Design review of a minibinder against a Paenibacillus CheX-like protein

The target was a chemotaxis phosphatase CheX-like domain-containing protein from Paenibacillus.

Target sequence: MNHEEQYFQAFMAKSAAYITGLGISGLRELEDDEEGLYLEDVTAFIQLSGVIQGGVILTVDHGLAGALAHKFMLEDITEEEAAQYGVEVVAEIANVISGNALTDRDEHDIFLGAPLVIVTKKAELRSKFSNFFVKRFQTNSGNFYCIYIPSQNKSELARILAI

Starting binder sequence: STRYRLEVKQRDPDGDEVILLIFPFESDEDEEEEVKDVLLAYVEFAEDLIAGAEIVRVYKVGPDGPRLVYDSEPDQFYDLN

This is the structural model for those sequences.
Amino acid sequence: MNHEEQYFQAFMAKSAAYITGLGISGLRELEDDEEGLYLEDVTAFIQLSGVIQGGVILTVDHGLAGALAHKFMLEDITEEEAAQYGVEVVAEIANVISGNALTDRDEHDIFLGAPLVIVTKKAELRSKFSNFFVKRFQTNSGNFYCIYIPSQNKSELARILAI
Amino acid sequence: STRYRLEVKQRDPDGDEVILLIFPFESDEDEEEEVKDVLLAYVEFAEDLIAGAEIVRVYKVGPDGPRLVYDSEPDQFYDLN
């Protein structure tokens, strides 16, 4: 199993574990299909660099983002506040999960960028990212997908994140 | 830092604009040409990521609300200050 596949397996496992550990119930894996891949409503993108390169993505529907905000915050919040905080909470959760997915055996030189968080309104990913990894999950609060877009050329994603 | 909002849109069959993506971001750049480079980097990111990205607009978010600073349809920057 190559480094890219190893990292993605850890990322999806840590995503499922973290989200259920927050108290989200009803987790199940959905079957993969070959149709176009759509981002949900709130998307966190984290650059990977080093021995693997690309972008790792946690994308979450509106209902689940709100539920995560309710679970993540230390104080009671309204539904309106949960919708607003959901964007930031998804970014924080993705940052934690992506860090947790790094192996601690002889691993190296995988570096994480700061999360970029996007409201994606069910936007479709461009088909030119033909070799991406995806795992879809359903919960009682909504769906989330784990996605990894490998990049063999840092300039593709570095251009995106070059600031 | 300066706050921006990037919107990706597509026209529906009636000609109305439909939002596909909203991307808030911040930048510490304050020189005009560096700001343009940063804004175009985010525009390129959004166009490369999302299928059907017909229109990209970037707004600067200030005390008086959002103000348009880039529009891809004419491919034009507006007053960045």
């Amino acid at each position: 199993m190559n480094h890219e596949e190893q990292y993605f397996q850890a990322f999806m496992a840590k995503s499922a574990a973290y989200i259920t550990g927050l108290g989200i119930s009803g987790l199940r894996e959905l079957e993969d299909d070959e149709e176009g891949l759509y981002l949900e409503d709130v998307t966190a993108f984290i650059q990977l660099s080093g021995v693997i390169q690309g972008g790792v993505i946690l994308t979450v529907d509106h209902g689940l983002a709100g539920a995560l905000a309710h679970k993540f915050m230390l104080e009671d919040i309204t539904e309106e506040e949960a919708a607003q905080y959901g964007v930031e909470v998804v970014a924080e959760i993705a940052n934690v999960i992506s860090g947790n997915a790094l192996t601690d055996r002889d691993e190296h030189d995988i570096f994480l960028g700061a999360p970029l968080v996007i409201v994606t309104k069910k936007a479709e990913l461009r088909s030119k990212f033909s070799n991406f990894f995806v795992k879809r999950f359903q919960t009682n609060s909504g769906n989330f997908y784990c996605i990894y877009i490998p990049s063999q050329n840092k300039s593709e994603l570095a251009r995106i994140l070059a600031i | 830092s300066t706050r921006y909002r990037l919107e990706v849109k597509q026209r529906d069959p009636d000609g109305d604009e439909v939002i596909l993506l909203i991307f808030p971001f911040e930048s510490d750049e304050d020189e005009e040409e560096e700001v343009k480079d940063v804004l175009l980097a985010y525009v390129e990111f959004a166009e490369d990521l999302i299928a059907g990205a017909e229109i990209v607009r970037v707004y600067k978010v200030g005390p008086d609300g959002p103000r348009l600073v880039y529009d891809s349809e004419p491919d034009q920057f507006y007053d960045l200050n």

All structures and outcomes here were computed, and none has been tested experimentally.

The first mutant was P24L/E26Q, on the binder's second strand. P24 only grazed target V117, and E26 had no steady contact. Predicted binding was stronger, and this became the current lead. L24 packed against V117 and formed a backbone hydrogen bond with it, while Q26 stayed uninvolved. Leucine has the backbone NH that proline lacks, which probably helped the strands pair, though it was not tested alone.

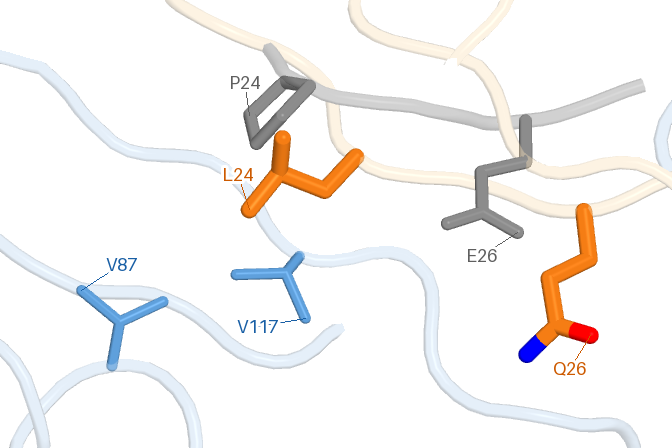
P24L/E26Q near target V87 and V117, with old side chains gray, new ones orange and target residues blue. In every panel, a dashed line is a polar contact in that particular model; the text goes by what most predictions agree on, which may be fewer bonds.

F45E/L49D changed the binder's first helix, where F45 rested on target L116 and L161, and L49 on target L125. Predicted binding was much weaker, and the model could not place the binder reliably. Burying carboxylates against leucines was probably too costly.

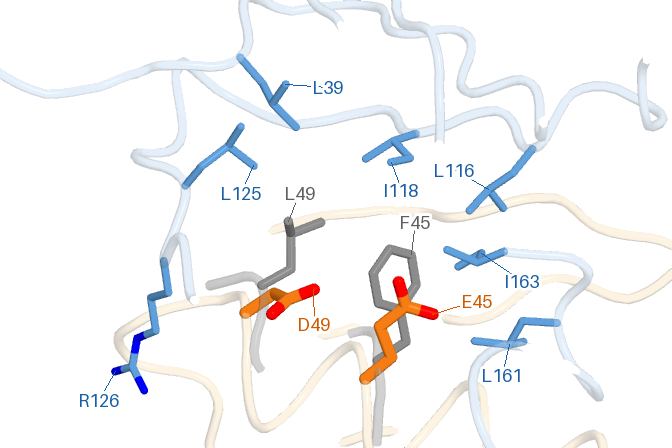
L49D/F45E laid onto the earlier pose, with target L116, I118, L125 and L161.

D48V/L49N replaced the binder's salt bridge partner for target K128 and the leucine touching target L125. This mutant was also predicted to bind far more weakly, with no dependable pose. Valine cannot form a salt bridge and asparagine is a poor partner for leucine, so either could have been responsible.

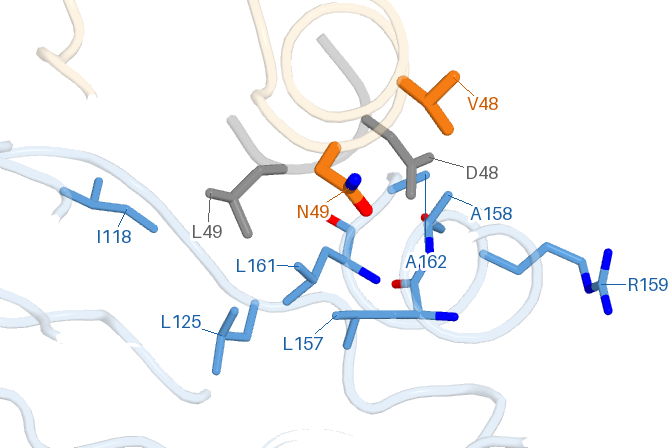
L49N/D48V with target residues including I118, L125 and L161.

In L21H/L49V, the original strand leucine lay against target I118 and T120, and the helix leucine against target L125. Binding came out much weaker in the prediction, and the placement was uncertain. Histidine may have been too polar for its site, or valine too short and too unfavorable in a helix.

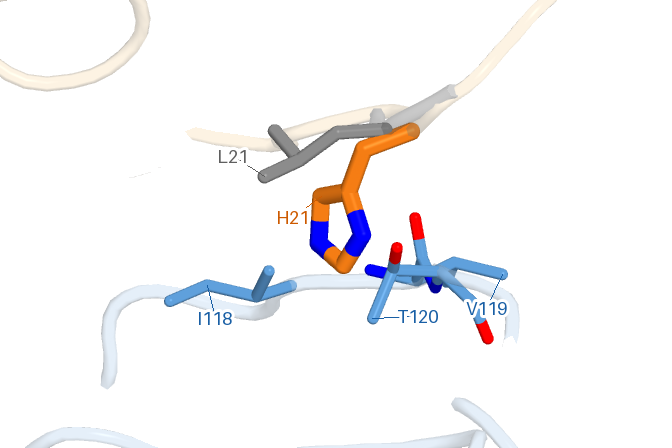
L21H laid onto the earlier pose, with target I118, V119 and T120.

L24R/A41H altered binder L24, which paired with and packed on target V117, and binder A41, which sat against target L157 and I160. Predicted binding weakened sharply, leaving no trustworthy pose. Both substitutions brought larger, polar groups to hydrophobic contacts, a plausible cause.

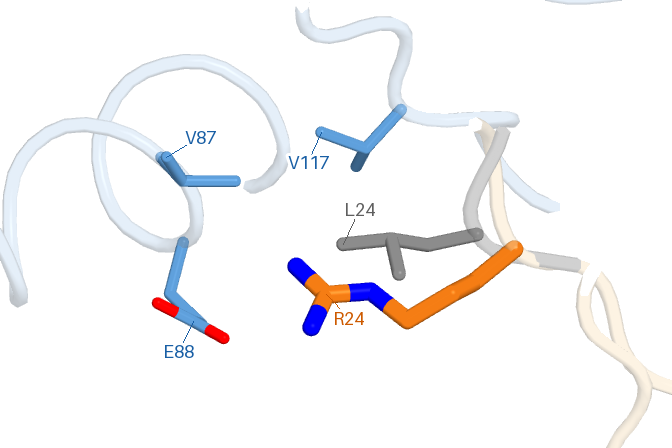
L24R with target V87, E88 and V117.

L24A/L49K exchanged the binder leucines that touched target V117 and L125. The result was far weaker predicted binding and an unresolved position for the binder. Alanine offers little packing surface, and lysine adds charge at a nonpolar contact, but their effects could not be separated.

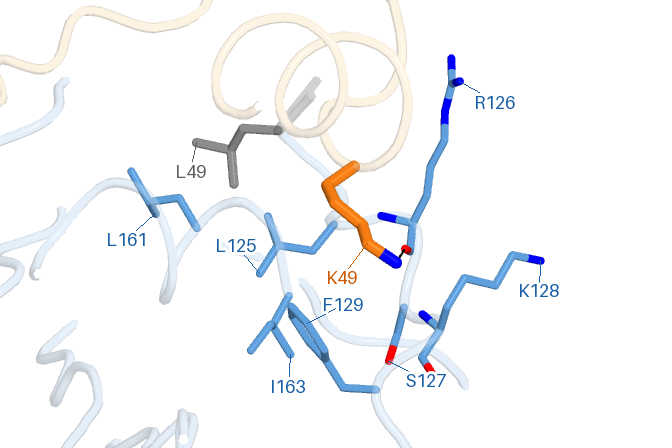
L49K with target residues including L125, R126 and F129.

Y42F/E44S/D48Y lay in the binder's first helix. Y42 touched target L116, E44 had no steady partner in the current lead, and D48 paired with target K128. Modelled binding was much weaker, with no reliable pose. Losing the salt bridge or the tyrosine hydroxyl could have contributed.

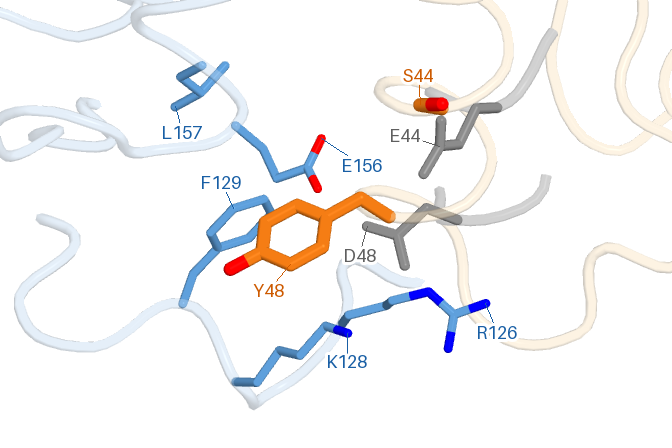
D48Y/E44S with target R126, K128, F129, E156 and L157.

I22D/F45W changed binder I22, whose backbone bonded to target V119, and binder F45, which packed on target L116 and L161. Predicted binding was weaker. D22 kept the backbone bond, and W45 contacted target F45, L116 and L157. Binder L20 shifted its bond from target T120 to K121, and binder L24 lost hold of V117. The bulkier ring may have displaced the binder, though aspartate is also a poor strand former.

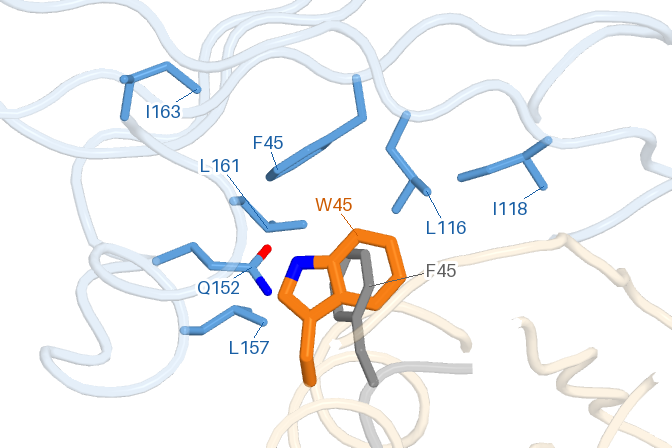
F45W with target residues including F45, L116, I118 and L157.

Next came L24I/F25M/E44F. Binder L24 engaged target V117, F25 lay on target L116, and E44 had no steady contact. The prediction showed weaker binding and no settled pose. The strand substitutions stayed hydrophobic, so shape may have mattered, but the contacts did not identify a cause.

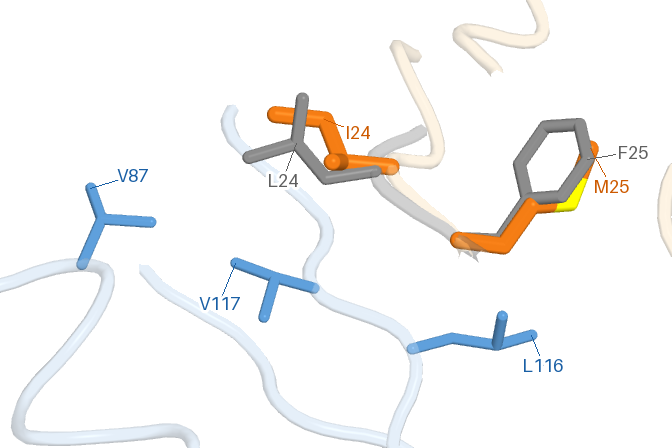
L24I/F25M with target V87, L116 and V117.

L20I/I22Y changed strand residues whose backbones bonded to target T120 and V119, respectively. This mutant was predicted to bind more strongly and became the current lead. I20 paired with the backbone of target K121, while Y22 kept the V119 bond and added side-chain packing there. The binder's helix gained contacts with target I118 and I163. These gains apparently outweighed the loss of binder L24's contacts with V117.

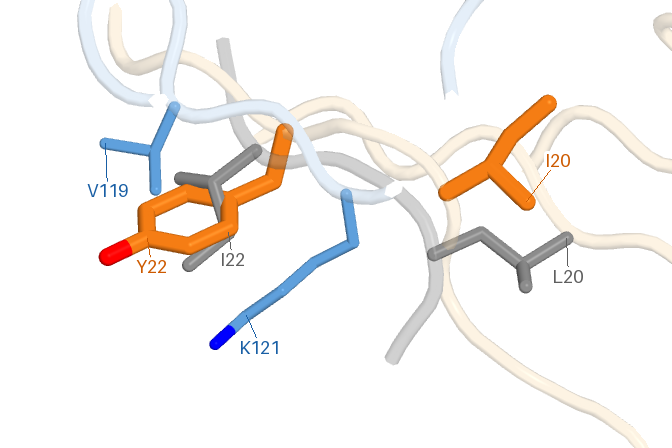
L20I/I22Y with target V119 and K121.

F23H/F45Y altered the binder's F23, which lay on target L116 and I118, and its F45, nestled among target F45, L116, I118, L157 and I160. Predicted binding was far weaker, and no pose was convincing. Both replacements were aromatic, but their polar atoms probably lacked partners on this greasy surface.

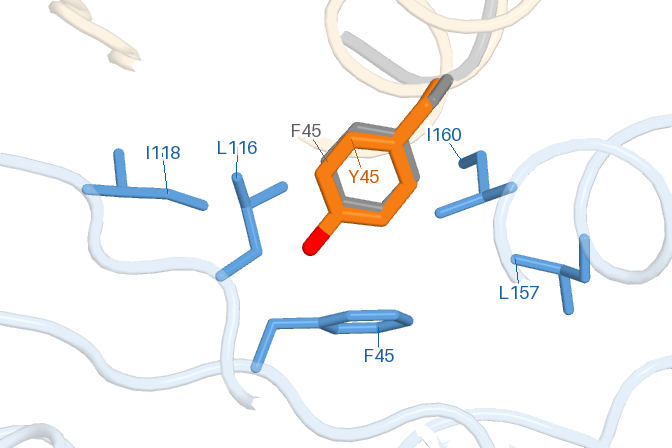
F45Y laid onto the earlier pose, with target F45, L116, I118, L157 and I160.

I20L/A51K restored the strand leucine and changed a loop residue. Binder I20 paired with target K121, while A51 touched target E124 and bonded to its backbone. Stronger predicted binding made this the current lead. L20 kept the K121 bond and added packing and a backbone bond with target K122. K51 retained alanine's contacts, formed a salt bridge with E124 and packed on target R126. The charge pairing likely helped, although both sites gained contacts.

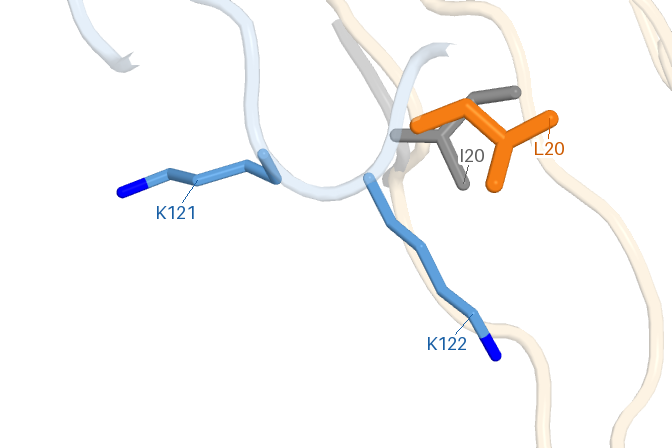
I20L with target K121 and K122.

In V18R/Y22I, binder V18 had no steady contact, while Y22 packed on target V119 and bonded to its backbone. Predicted binding became much weaker. The pose shifted, R18 found no steady partner, and I22 kept only the backbone bond. Binder L24 recovered target V117, but L20 lost K121 and K122. Arginine may have been unwelcome near those lysines, though the contacts did not establish this.

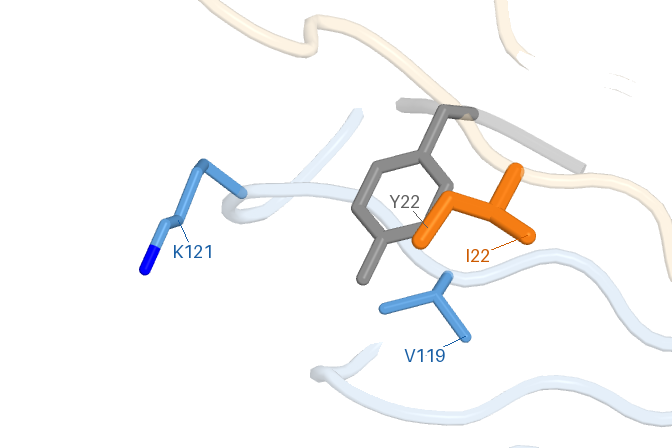
Y22I with target V119 and K121.

Y22L/V38I/Y42F replaced binder residues that engaged target V119, brushed I163 and packed on I160, respectively. The model gave far weaker binding and could not settle on a pose. These were fairly conservative changes, and the contacts offered no clear explanation, although Y42F had now appeared in another weakened mutant.

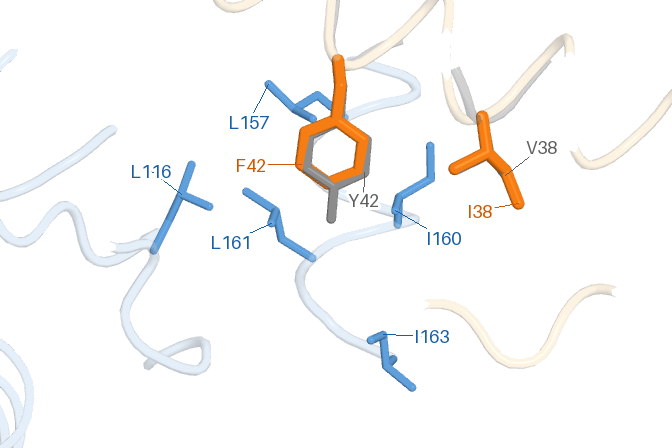
Y42F/V38I with target L116, L157, I160, L161 and I163.

Y22F/Y42M/F45Y changed the binder's contacts with target V119, with I160, and with the cluster of F45, L116, I118 and L157, respectively. Predicted binding was much weaker here too, with an unreliable pose. As before, a hydroxyl at binder position 45 may have suited the hydrophobic cluster poorly, but the other substitutions could also have contributed.

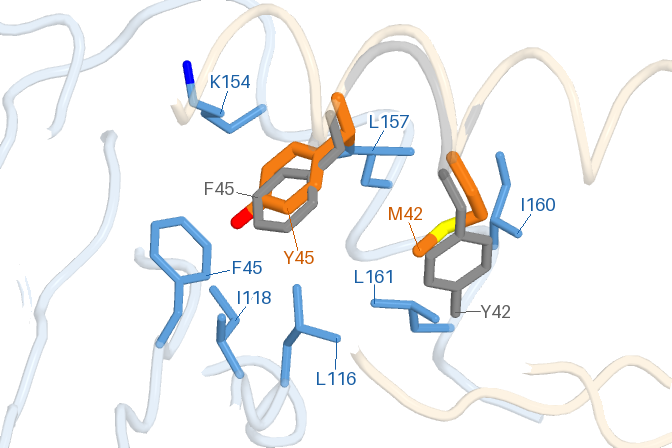
F45Y/Y42M with target residues including F45, L116, I118 and I160.

L21A/Y22I/F45L made three binder side chains smaller. L21 had packed on target I118 and T120, Y22 on V119, and F45 on target F45, L116, I118 and L157. Predicted binding was stronger, and the mutant became the current lead. A21 only skimmed the target strand, I22 kept its backbone bond, and L45 packed on target F45 and I160. Binder L24 regained V117, while L20 traded K121 and K122 for a bond to T120. Less bulk may have let the strand and helix settle together. Y22I had also appeared in a much weaker mutant, so its effect seemed to depend on the accompanying changes.

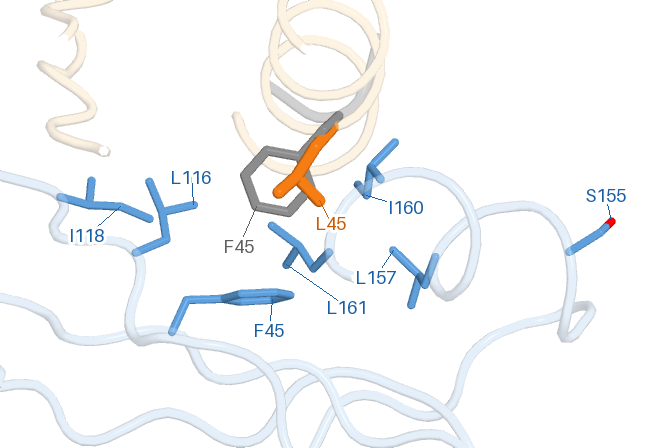
F45L with target residues including F45, L116, I118 and I160.

L20F/D48M replaced binder L20, whose backbone bonded to target T120, and D48, which paired with target K128 but sat near the like-charged E156. Predicted binding was weaker, so the current lead stood. F20 bonded to the backbone of target K121 and packed on A123, while M48 touched target E156 and L157. The added packing and relief of repulsion apparently did not repay the lost salt bridge, though L20F might also have carried a cost.

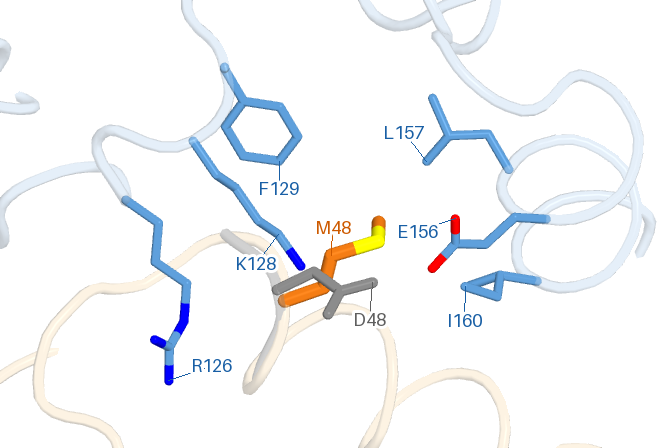
D48M with target residues including K128, E156 and L157.

The best design came from L21A/Y22I/F45L and differed from the start by L21A/P24L/E26Q/F45L/A51K. Its predicted binding was much stronger than the starting design's, and its modelled interface was confident.

Final binder sequence: STRYRLEVKQRDPDGDEVILAIFLFQSDEDEEEEVKDVLLAYVELAEDLIKGAEIVRVYKVGPDGPRLVYDSEPDQFYDLN

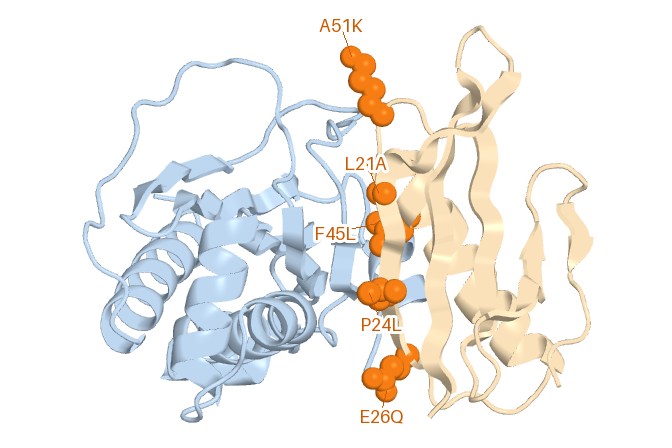
The final complex, with the target pale blue, the binder pale orange and side chains that differ from the start as orange spheres.

The predictions favored a binder strand running along target V117 to T120, with backbone hydrogen bonds from binder positions 20, 22 and 24. Leucine was preferred at 24, where the start had proline and where mutants carrying arginine, alanine or isoleucine fared worse. Binder F23 and F25 covered target L116, with F23 also reaching I118. Alanine sufficed at 21, and either isoleucine or tyrosine could serve at 22.

On the binder's helix, the predictions favored nonpolar packing: a small A41 against target I160, Y42 against L116 and L161, L45 against target F45 and I160, and L49 against L125. Every mutant that replaced Y42 or L49 had much weaker predicted binding. Position 45 accepted phenylalanine or leucine, while mutants with glutamate, tyrosine or tryptophan there lost ground.

Around this core, the predictions favored complementary charges, with binder E44 facing target R159, D48 facing K128 and K51 facing E124, supported by backbone bonds from binder positions 49 and 51 to target R126 and E124. They disfavored polar groups or extra bulk in the hydrophobic core and removal of the charge at 48. Because every mutant combined substitutions, these preferences remained inferences from the overall pattern.